# Reading a minibinder interface through its substitutions

The target is a peptidoglycan recognition protein family domain-containing protein from Actinomycetes: MNLITRAEWDAKKPSTGYTRLAATRGVKIHYTGGAVRADLPDAANHDHCVDLVQDIQRMHMAGGRGEKYIDLGYNMVCCPHGRTFMGRGPHALPAANGAGLNSGHYAVLALVGSSGLTEPNDDLLNALVDAIEYLREHGDAGREVKGHRDGYDTSCPGDPLYQWVRAGAKRP

The starting binder has 63 residues: QDIEEEEEEMEEFDKVMEKANKKFKEFQKELRAKGLDKEAFIVKKIFNKYMDRLEKAFLSLLA

Computed backbone of the complex, before any changes:
């Protein structure tokens, strides 16, 4: 796993301590829900992934989704360069799955969008499998791998990425 | 055995919460269709706040 630590992406500290999860039934896969630049996967553009993760954390903590989150709402974030960003990490309640729907599954964000970059590349899929394996090993996540839409009325994580989830979320 | 019962309770809790979220979104759609957009936003904040509190309370009952 090509991990980027919270210190490495200059994460803000959570505003208070996380609610602990001893285990989950699995992981839910998310996308950004907005436009993501189509050229993000270019090798020269990994700094834009770092900027995007920072921007999402800032928005979540400022209340851009209504309630202010204590931190980025995801346990981990995966980019099209095959890297995995530490979010809330293992054993922490996420915020992204829907109201009252966060204790059953960790939340993993894929840096693709509803427009622009919509298709996951192999590097992104490898990073997603790495994140799932990490959360199973270190977070006691169960075997389920679902999309956000599997428990909430949303188009997240987008049809291309959801097709991969339905096919068994296998390493390419 | 107790681990299996907890997993079943957590899964049933999620099913109930999924249903509640679905019905709530239908309610919001009805409000917006009637031009009650401010009301739909206000009730969303209330719903999210209390559903998250309910989940935390449920987790503390399993502890």
């Amino acid at each position: 796993m090509n991990l980027i630590t919270r210190a490495e992406w200059d994460a803000k500290k959570p505003s208070t301590g996380y609610t602990r999860l001893a285990a989950t039934r699995g992981v839910k896969i998310h996308y950004t829900g907005g436009a993501v630049r189509a050229d993000l996967p270019d090798a020269a553009n990994h700094d834009h992934c770092v900027d995007l993760v920072q921007d999402i954390q800032r928005m979540h903590m400022a209340g851009g989704r209504g309630e202010k989150y204590i931190d980025l709402g995801y346990n981990m974030v995966c980019c099209p360069h095959g890297r995995t960003f530490m979010g809330r990490g293992p054993h922490a309640l996420p915020a992204a799955n829907g109201a009252g729907l966060n204790s059953g599954h960790y939340a993993v964000l894929a840096l693709v969008g509803s427009s622009g970059l919509t298709e996951p590349n192999d590097d992104l899929l490898n990073a997603l499998v790495d994140a799932i394996e990490y959360l199973r090993e270190h977070g006691d996540a169960g075997r389920e791998v679902k999309g956000h839409r599997d428990g909430y009325d949303t188009s997240c994580p987008g049809d291309p990425l959801y097709q991969w989830v339905r096919a068994g979320a296998k390493r390419p | 055995q107790d681990i299996e019962e907890e997993e079943e309770e957590m899964e049933e809790f999620d099913k109930v919460m999924e249903k509640a979220n679905k019905k709530f979104k239908e309610f919001q759609k009805e409000l917006r269709a009637k031009g009650l957009d401010k009301e739909a936003f206000i009730v969303k904040k209330i719903f999210n706040k209390y559903m998250d509190r309910l989940e935390k309370a449920f987790l503390s009952l399993l502890a």

The site is mostly loops. Binder helix 1 runs past target R25, A99–L101 and G151–D153, while helix 2 meets target A99–S103 and L21. All structures and binding outcomes here are computed, not measured.

Substitutions are always in the binder, and each trial is compared with the working design, the best so far.

## Trial 1

Binder E18 rests on target L101 and G151, K45 grazes target E67, and D52 hydrogen-bonds to the target's G100 backbone. Do E18L, K45R and D52Y improve predicted affinity?

Result: No, it is far poorer. L18 makes only faint contact, R45 meets target G66, and Y52 trades the hydrogen bond for packing on target A95. Their effects cannot be separated.

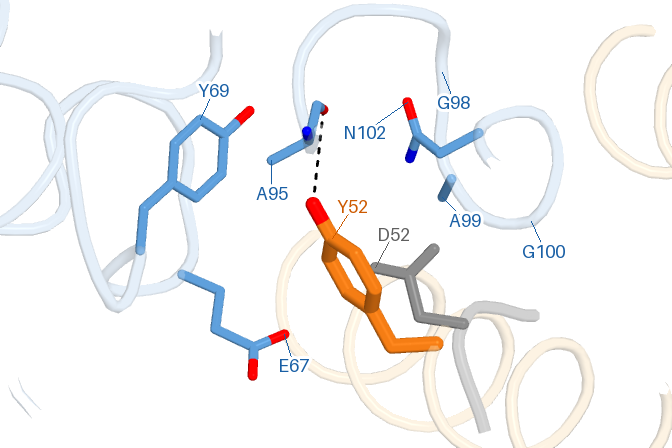
D52Y near target A95 and G100, with the old side chain gray, the new one orange and target residues blue. These views use one predicted model apiece and draw its polar contacts as dashes; the description keeps to bonds found in a majority of the models.

## Trial 2

Binder M10 brushes target R25 and S103, N21 hydrogen-bonds to the target's A99 backbone, and E55 to target N102 and S103. Do M10L, N21F and E55M make the modelled association less stable?

Result: Yes, much less, with no reliable pose. A plausible cause is that phenylalanine and methionine cannot replace those polar bonds.

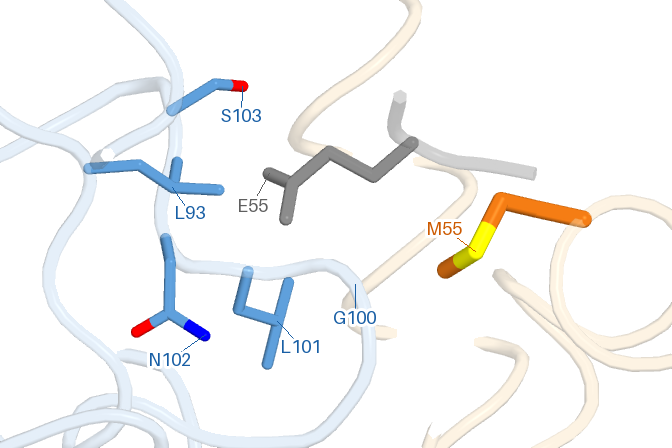
E55M overlaid on the earlier pose, beside target N102 and S103.

## Trial 3

Binder E18 lies against target L101 and G151, K25 against target Y152 and D153, and M51 against target A99. Are E18I, K25H and M51A predicted to strengthen or weaken binding?

Result: Neither. All keep their packing partners, although H25 lacks lysine's bond to the target's D153 backbone. These positions seem to allow some variety.

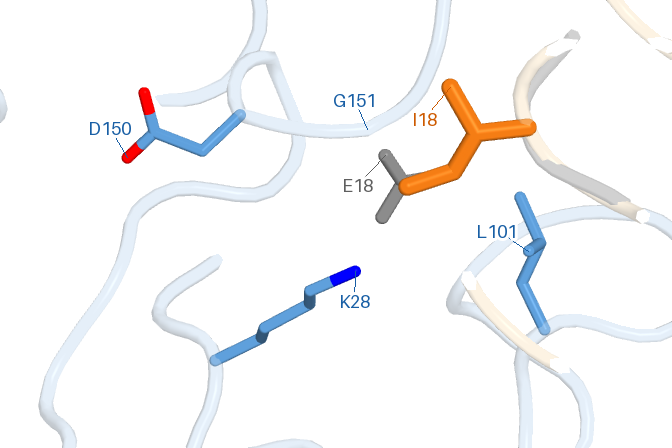
E18I beside target L101 and G151.

## Trial 4

Binder E11 touches target R25 and sits near the like-charged target E144. Should we expect E11Q to leave binding intact?

Result: Yes, predicted binding holds. Q11 still packs on target R25. Relief from repulsion may offset weaker attraction to the arginine.

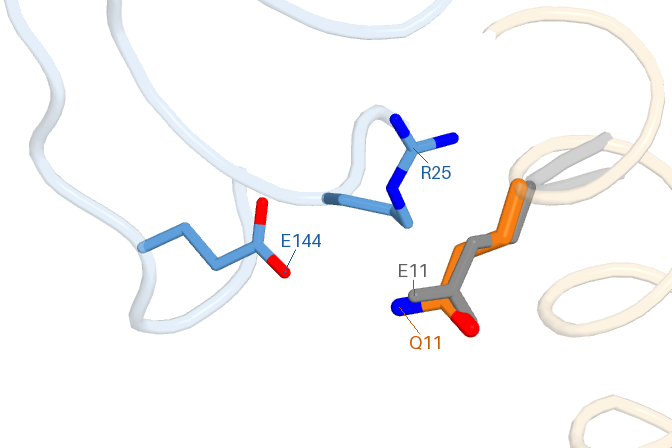
E11Q with target R25 and E144.

## Trial 5

Binder E55 hydrogen-bonds to the target's N102 and S103 backbone and the S103 side chain. What is the verdict on E55L?

Result: Detrimental to predicted binding. L55 packs on target L93, G100 and S103 without hydrogen bonds, and binder N48 and D52 lose contacts. This loop apparently needs a polar acceptor.

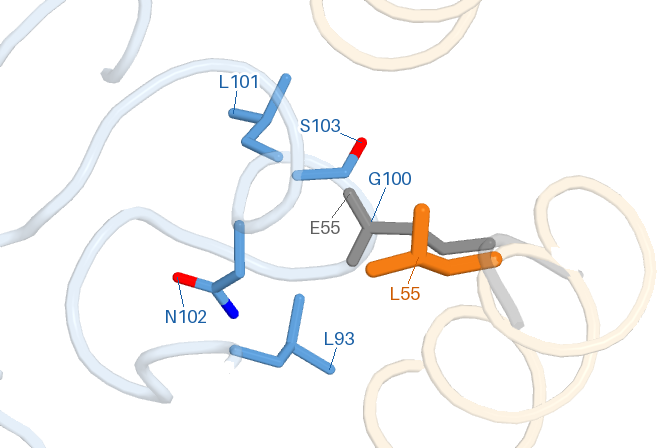
E55L against target L93 and G100–S103.

## Trial 6

Binder D14 forms a salt bridge with target R25, M51 touches target A99, and E55 grips target N102 and S103. With D14E, M51F and E55D, is predicted binding tightened or loosened?

Result: Greatly loosened. E14 keeps the bridge and F51 the packing. D55 bonds to the loop's backbone but misses the target's S103 side chain, so its shorter reach may contribute.

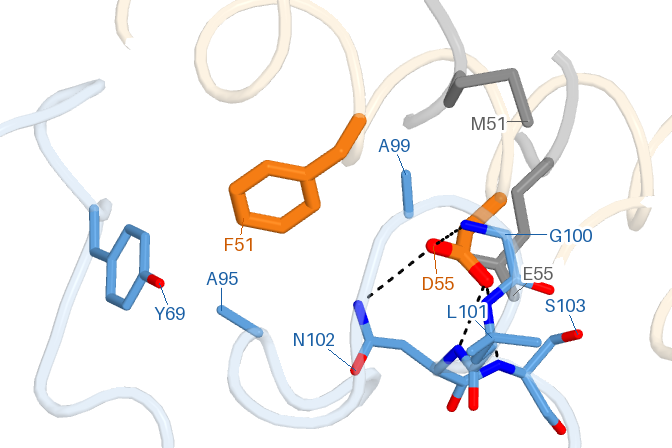
E55D and M51F along target A99–S103.

## Trial 7

Binder K56 only skims target T19 and L93. Does K56H improve predicted affinity?

Result: No, it is about equal. H56 hydrogen-bonds to target T19, while binder F47 leaves target A99. An extra bond at the edge need not bring a net gain.

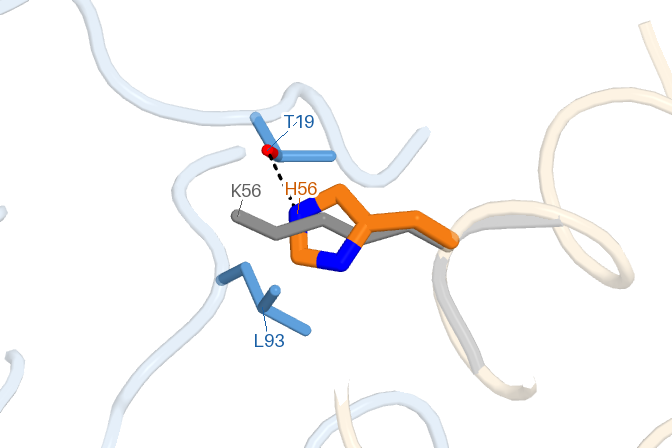
K56H near target T19 and L93.

## Trial 8

Binder M10 is peripheral, M17 lies on target G100 and L101, and N21 bonds to the target's A99 backbone. Do M10E, M17W and N21R destabilize the modelled association?

Result: Yes, severely, leaving no trustworthy pose. Tryptophan and arginine may be too large so close to the target's backbone.

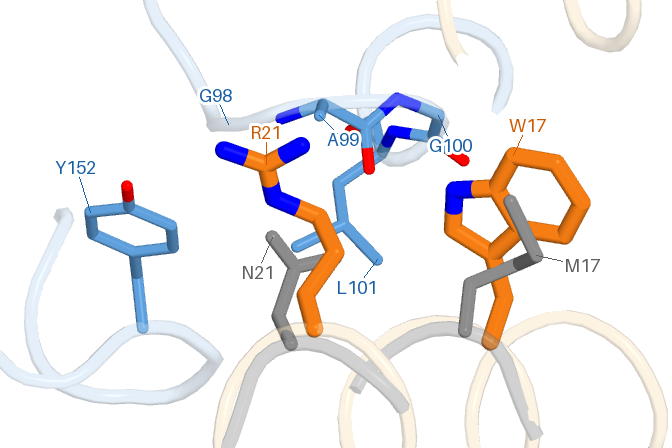
N21R and M17W overlaid on the earlier pose, near target A99–L101 and Y152.

## Trial 9

Binder M17 and E18 share target L101, and F47 touches target A99. Are M17F, E18R and F47L predicted to strengthen or weaken binding?

Result: To weaken it greatly. F17 and R18 keep the same partners, while L47 has no lasting contact. That loss alone hardly explains the drop, since trial 7 tolerates it.

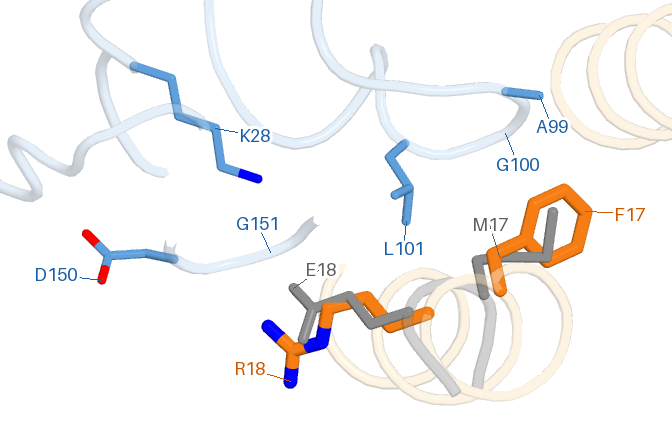
E18R and M17F near target G100, L101 and G151.

## Trial 10

Binder M10 brushes target R25 and S103, K25 meets target Y152 and D153, and K45 grazes target E67. Should we expect M10Q, K25H and K45R to change binding?

Result: Yes, for the better in the prediction, and this becomes the working design. Q10 packs on target G104, H25 keeps its packing partners, and R45 stays marginal. Glutamine may suit this polar edge, but its effect is not isolated.

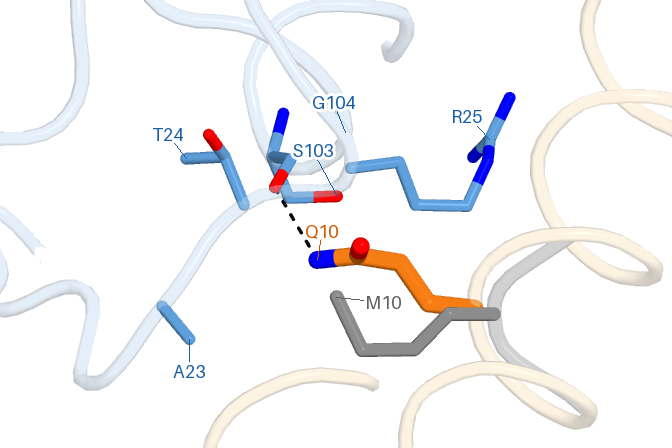
M10Q near target R25, S103 and G104.

## Trial 11

Binder E55 retains its hydrogen bonds to target N102 and S103. What is the verdict on E55R?

Result: Highly detrimental to predicted binding. R55 packs against the loop without those bonds, and binder N48, D52 and L59 lose contacts. Like leucine, arginine cannot accept hydrogen bonds from backbone amides, which probably matters here.

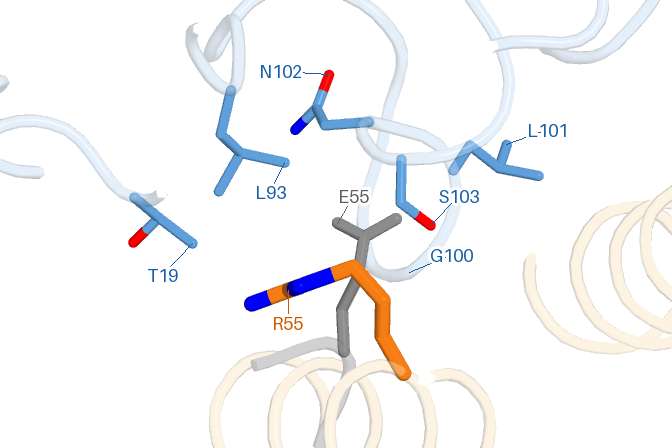
E55R beside target L93 and G100–S103.

## Trial 12

Binder M17 covers target G100 and L101, while N21 and D52 bond to the target backbone at A99 and G100, respectively. Do M17Q, N21V and D52T tighten or loosen predicted binding?

Result: They loosen it sharply. Both bonds vanish and Q17 leaves target L101. Binder E18 now pairs with target R25, and binder K29 loses a salt bridge to target D153, suggesting that helix 1 shifts.

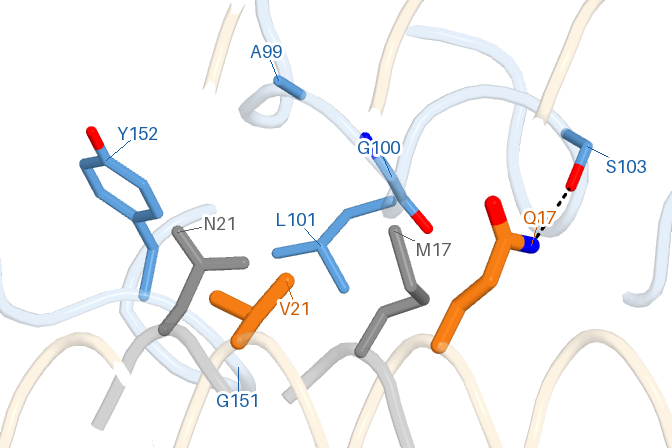
N21V and M17Q near target A99–L101 and Y152.

## Trial 13

Binder E18 touches target L101 and G151, E55 bonds to target N102 and S103, and L59 rests on target L21 and S103. Do E18Y, E55L and L59R improve predicted affinity?

Result: No, it is far poorer, and the pose is uncertain. E55L is unfavorable alone, and a charge against target L21 could add to the cost.

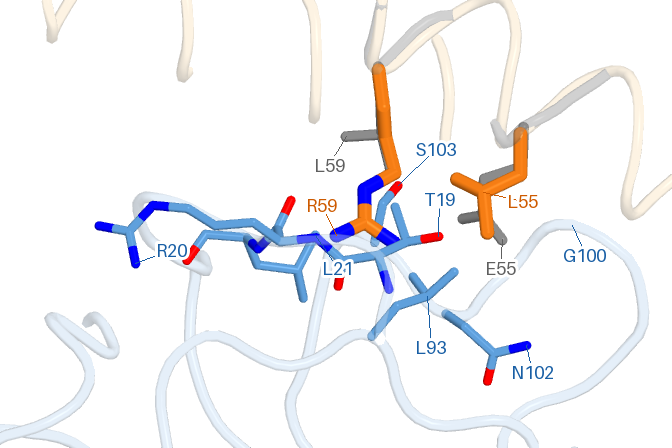
E55L and L59R overlaid on the earlier pose, near target L21, N102 and S103.

## Trial 14

Binder V43, in helix 2, has no persistent target contact. Does V43K make the modelled association less stable?

Result: No, it becomes more stable, and V43K joins the working design. K43 also stays clear of the target. Elsewhere, binder Q10 packs on target R25, binder E11 forms a salt bridge with it, and binder D52 loses its backbone bond. The benefit is presumably indirect, perhaps because lysine favors a helix more than valine does.

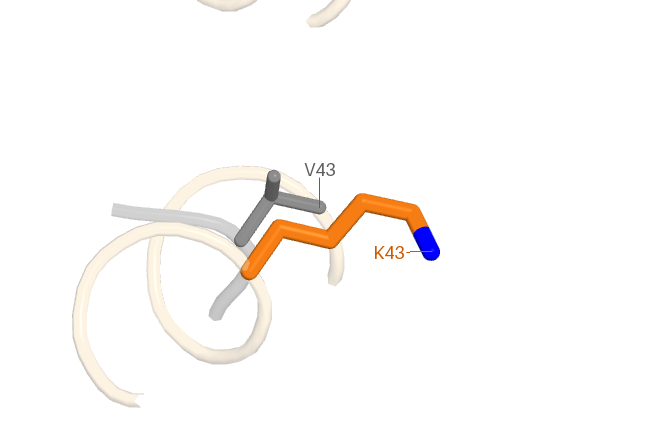
V43K, with no target residue close enough to draw.

## Trial 15

Binder R32 has no steady partner, M51 touches target A99, and D52 sits near the like-charged target E67. Are R32K, M51A and D52N predicted to strengthen or weaken binding?

Result: To weaken it greatly, with no dependable pose. The earlier contacts offer little explanation, especially as M51A is tolerated in trial 3.

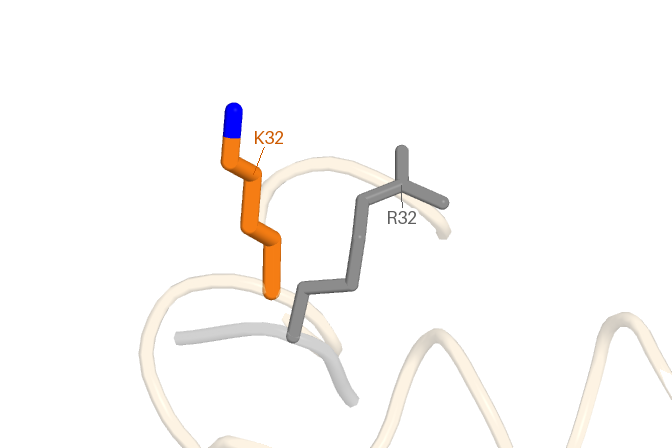
R32K overlaid on the earlier pose, with no target residue close enough to draw.

## Trial 16

Binder E11 pairs with target R25, M51 lies on target A99, and E55 bonds to target N102 and S103. Should we expect E11R, M51Q and E55L to leave binding intact?

Result: No, predicted binding is far worse and the pose is unreliable. Arginine facing target R25 probably compounds the loss of binder E55's bonds.

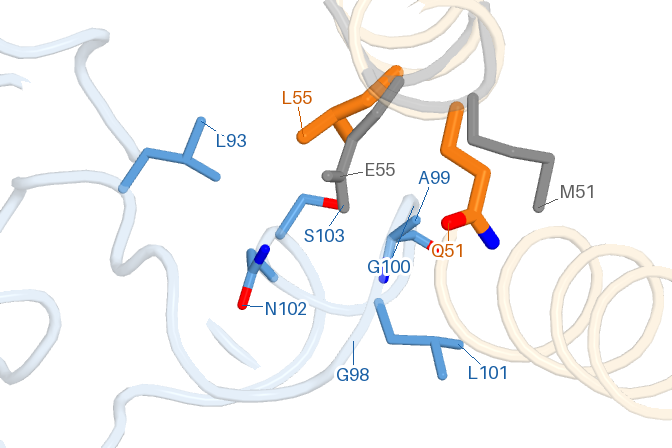
E55L and M51Q overlaid on the earlier pose, along target A99–S103.

## Trial 17

Binder E7 grazes target R25, F13 grazes target G100 and S103, and D52 is near target E67. What is the verdict on E7K, F13N and D52H?

Result: Highly detrimental in the prediction, which settles on no convincing pose. Such light contacts explain little, though losing F13 might disturb the binder's own packing.

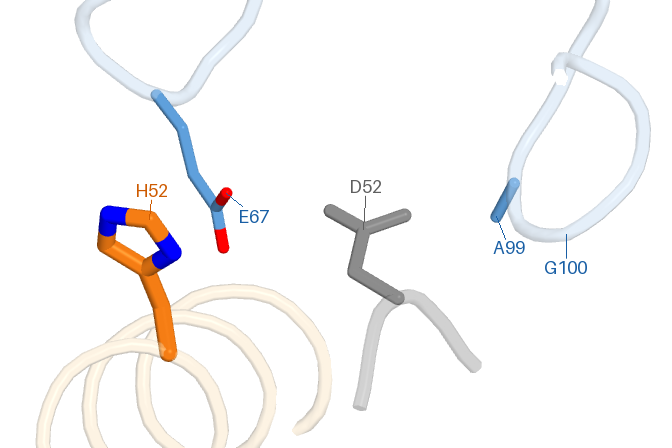
D52H overlaid on the earlier pose, near target E67, A99 and G100.

## Trial 18

Binder Q10 packs on target R25 and G104 and hydrogen-bonds to target S103. Binder D14 pairs with target R25, and A57 has no steady partner. Do Q10L, D14E and A57E tighten or loosen predicted binding?

Result: They loosen it. L10 retains only faint contact, E14 keeps its bridge and bonds to target H105, and E57 stays away. Losing glutamine's polar contact is a plausible cause.

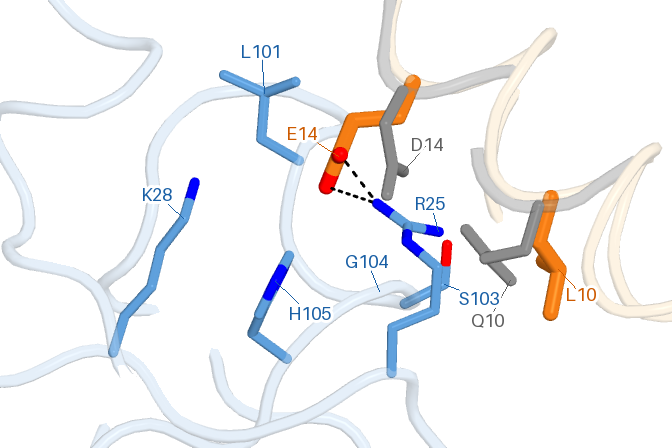
D14E and Q10L near target R25, S103 and H105.

## Trial 19

Binder E18 rests on target L101 and G151, F47 skims target A99, and K56 skims target T19 and L93. Do E18D, F47Y and K56F improve predicted affinity?

Result: No, it is far poorer, with no credible pose. Aspartate may be too short to cover target L101, but the cause is unresolved.

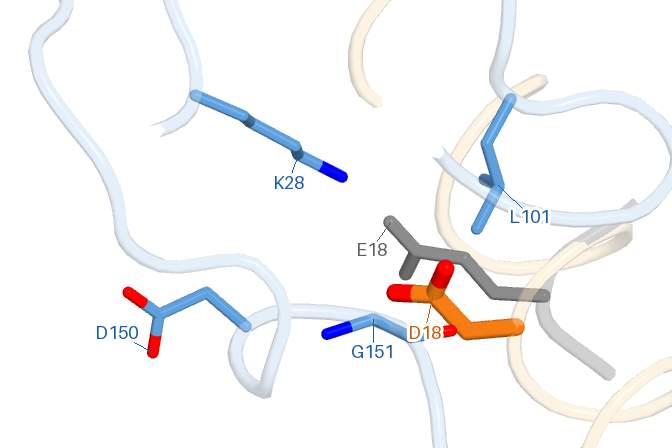
E18D overlaid on the earlier pose, near target L101 and G151.

## The final design

The best design, from trial 14, carries M10Q, K25H, V43K and K45R: QDIEEEEEEQEEFDKVMEKANKKFHEFQKELRAKGLDKEAFIKKRIFNKYMDRLEKAFLSLLA

Its interface is confidently modelled, and its predicted binding is far better than the starting binder's.

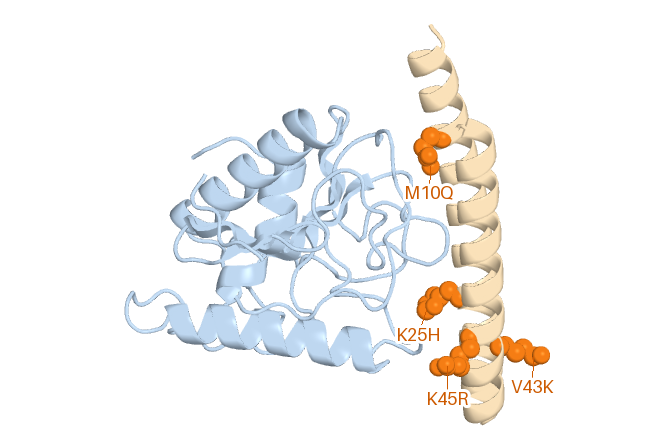
The final complex, with the target pale blue, the binder pale orange and the changed side chains as orange spheres.

## What this target wants

The predictions favor a binder that satisfies the target's A99–G104 loop with well-fitted polar groups. The clearest case is glutamate at binder position 55, bonding to target N102 and S103; leucine and arginine each fare worse alone. Binder N21 bonds to the target's A99 backbone, and binder M17 covers target G100 and L101. Both look worth keeping, though they are changed only in combinations.

Around target R25, the favored arrangement is binder Q10, E11 and D14, although glutamine is tolerated at 11 in the starting design. Binder E18, H25, N48, M51 and L59 supply packing, with H25 also bonding to target D153. Away from the interface, lysine is preferred to valine at binder position 43.

The predictions argue against losing the acceptor at 55 and, less firmly, against bulky replacements at 17 and 21 or positive charge facing target R25. Every combination replacing binder D52 also fares poorly, although its backbone bond appears dispensable.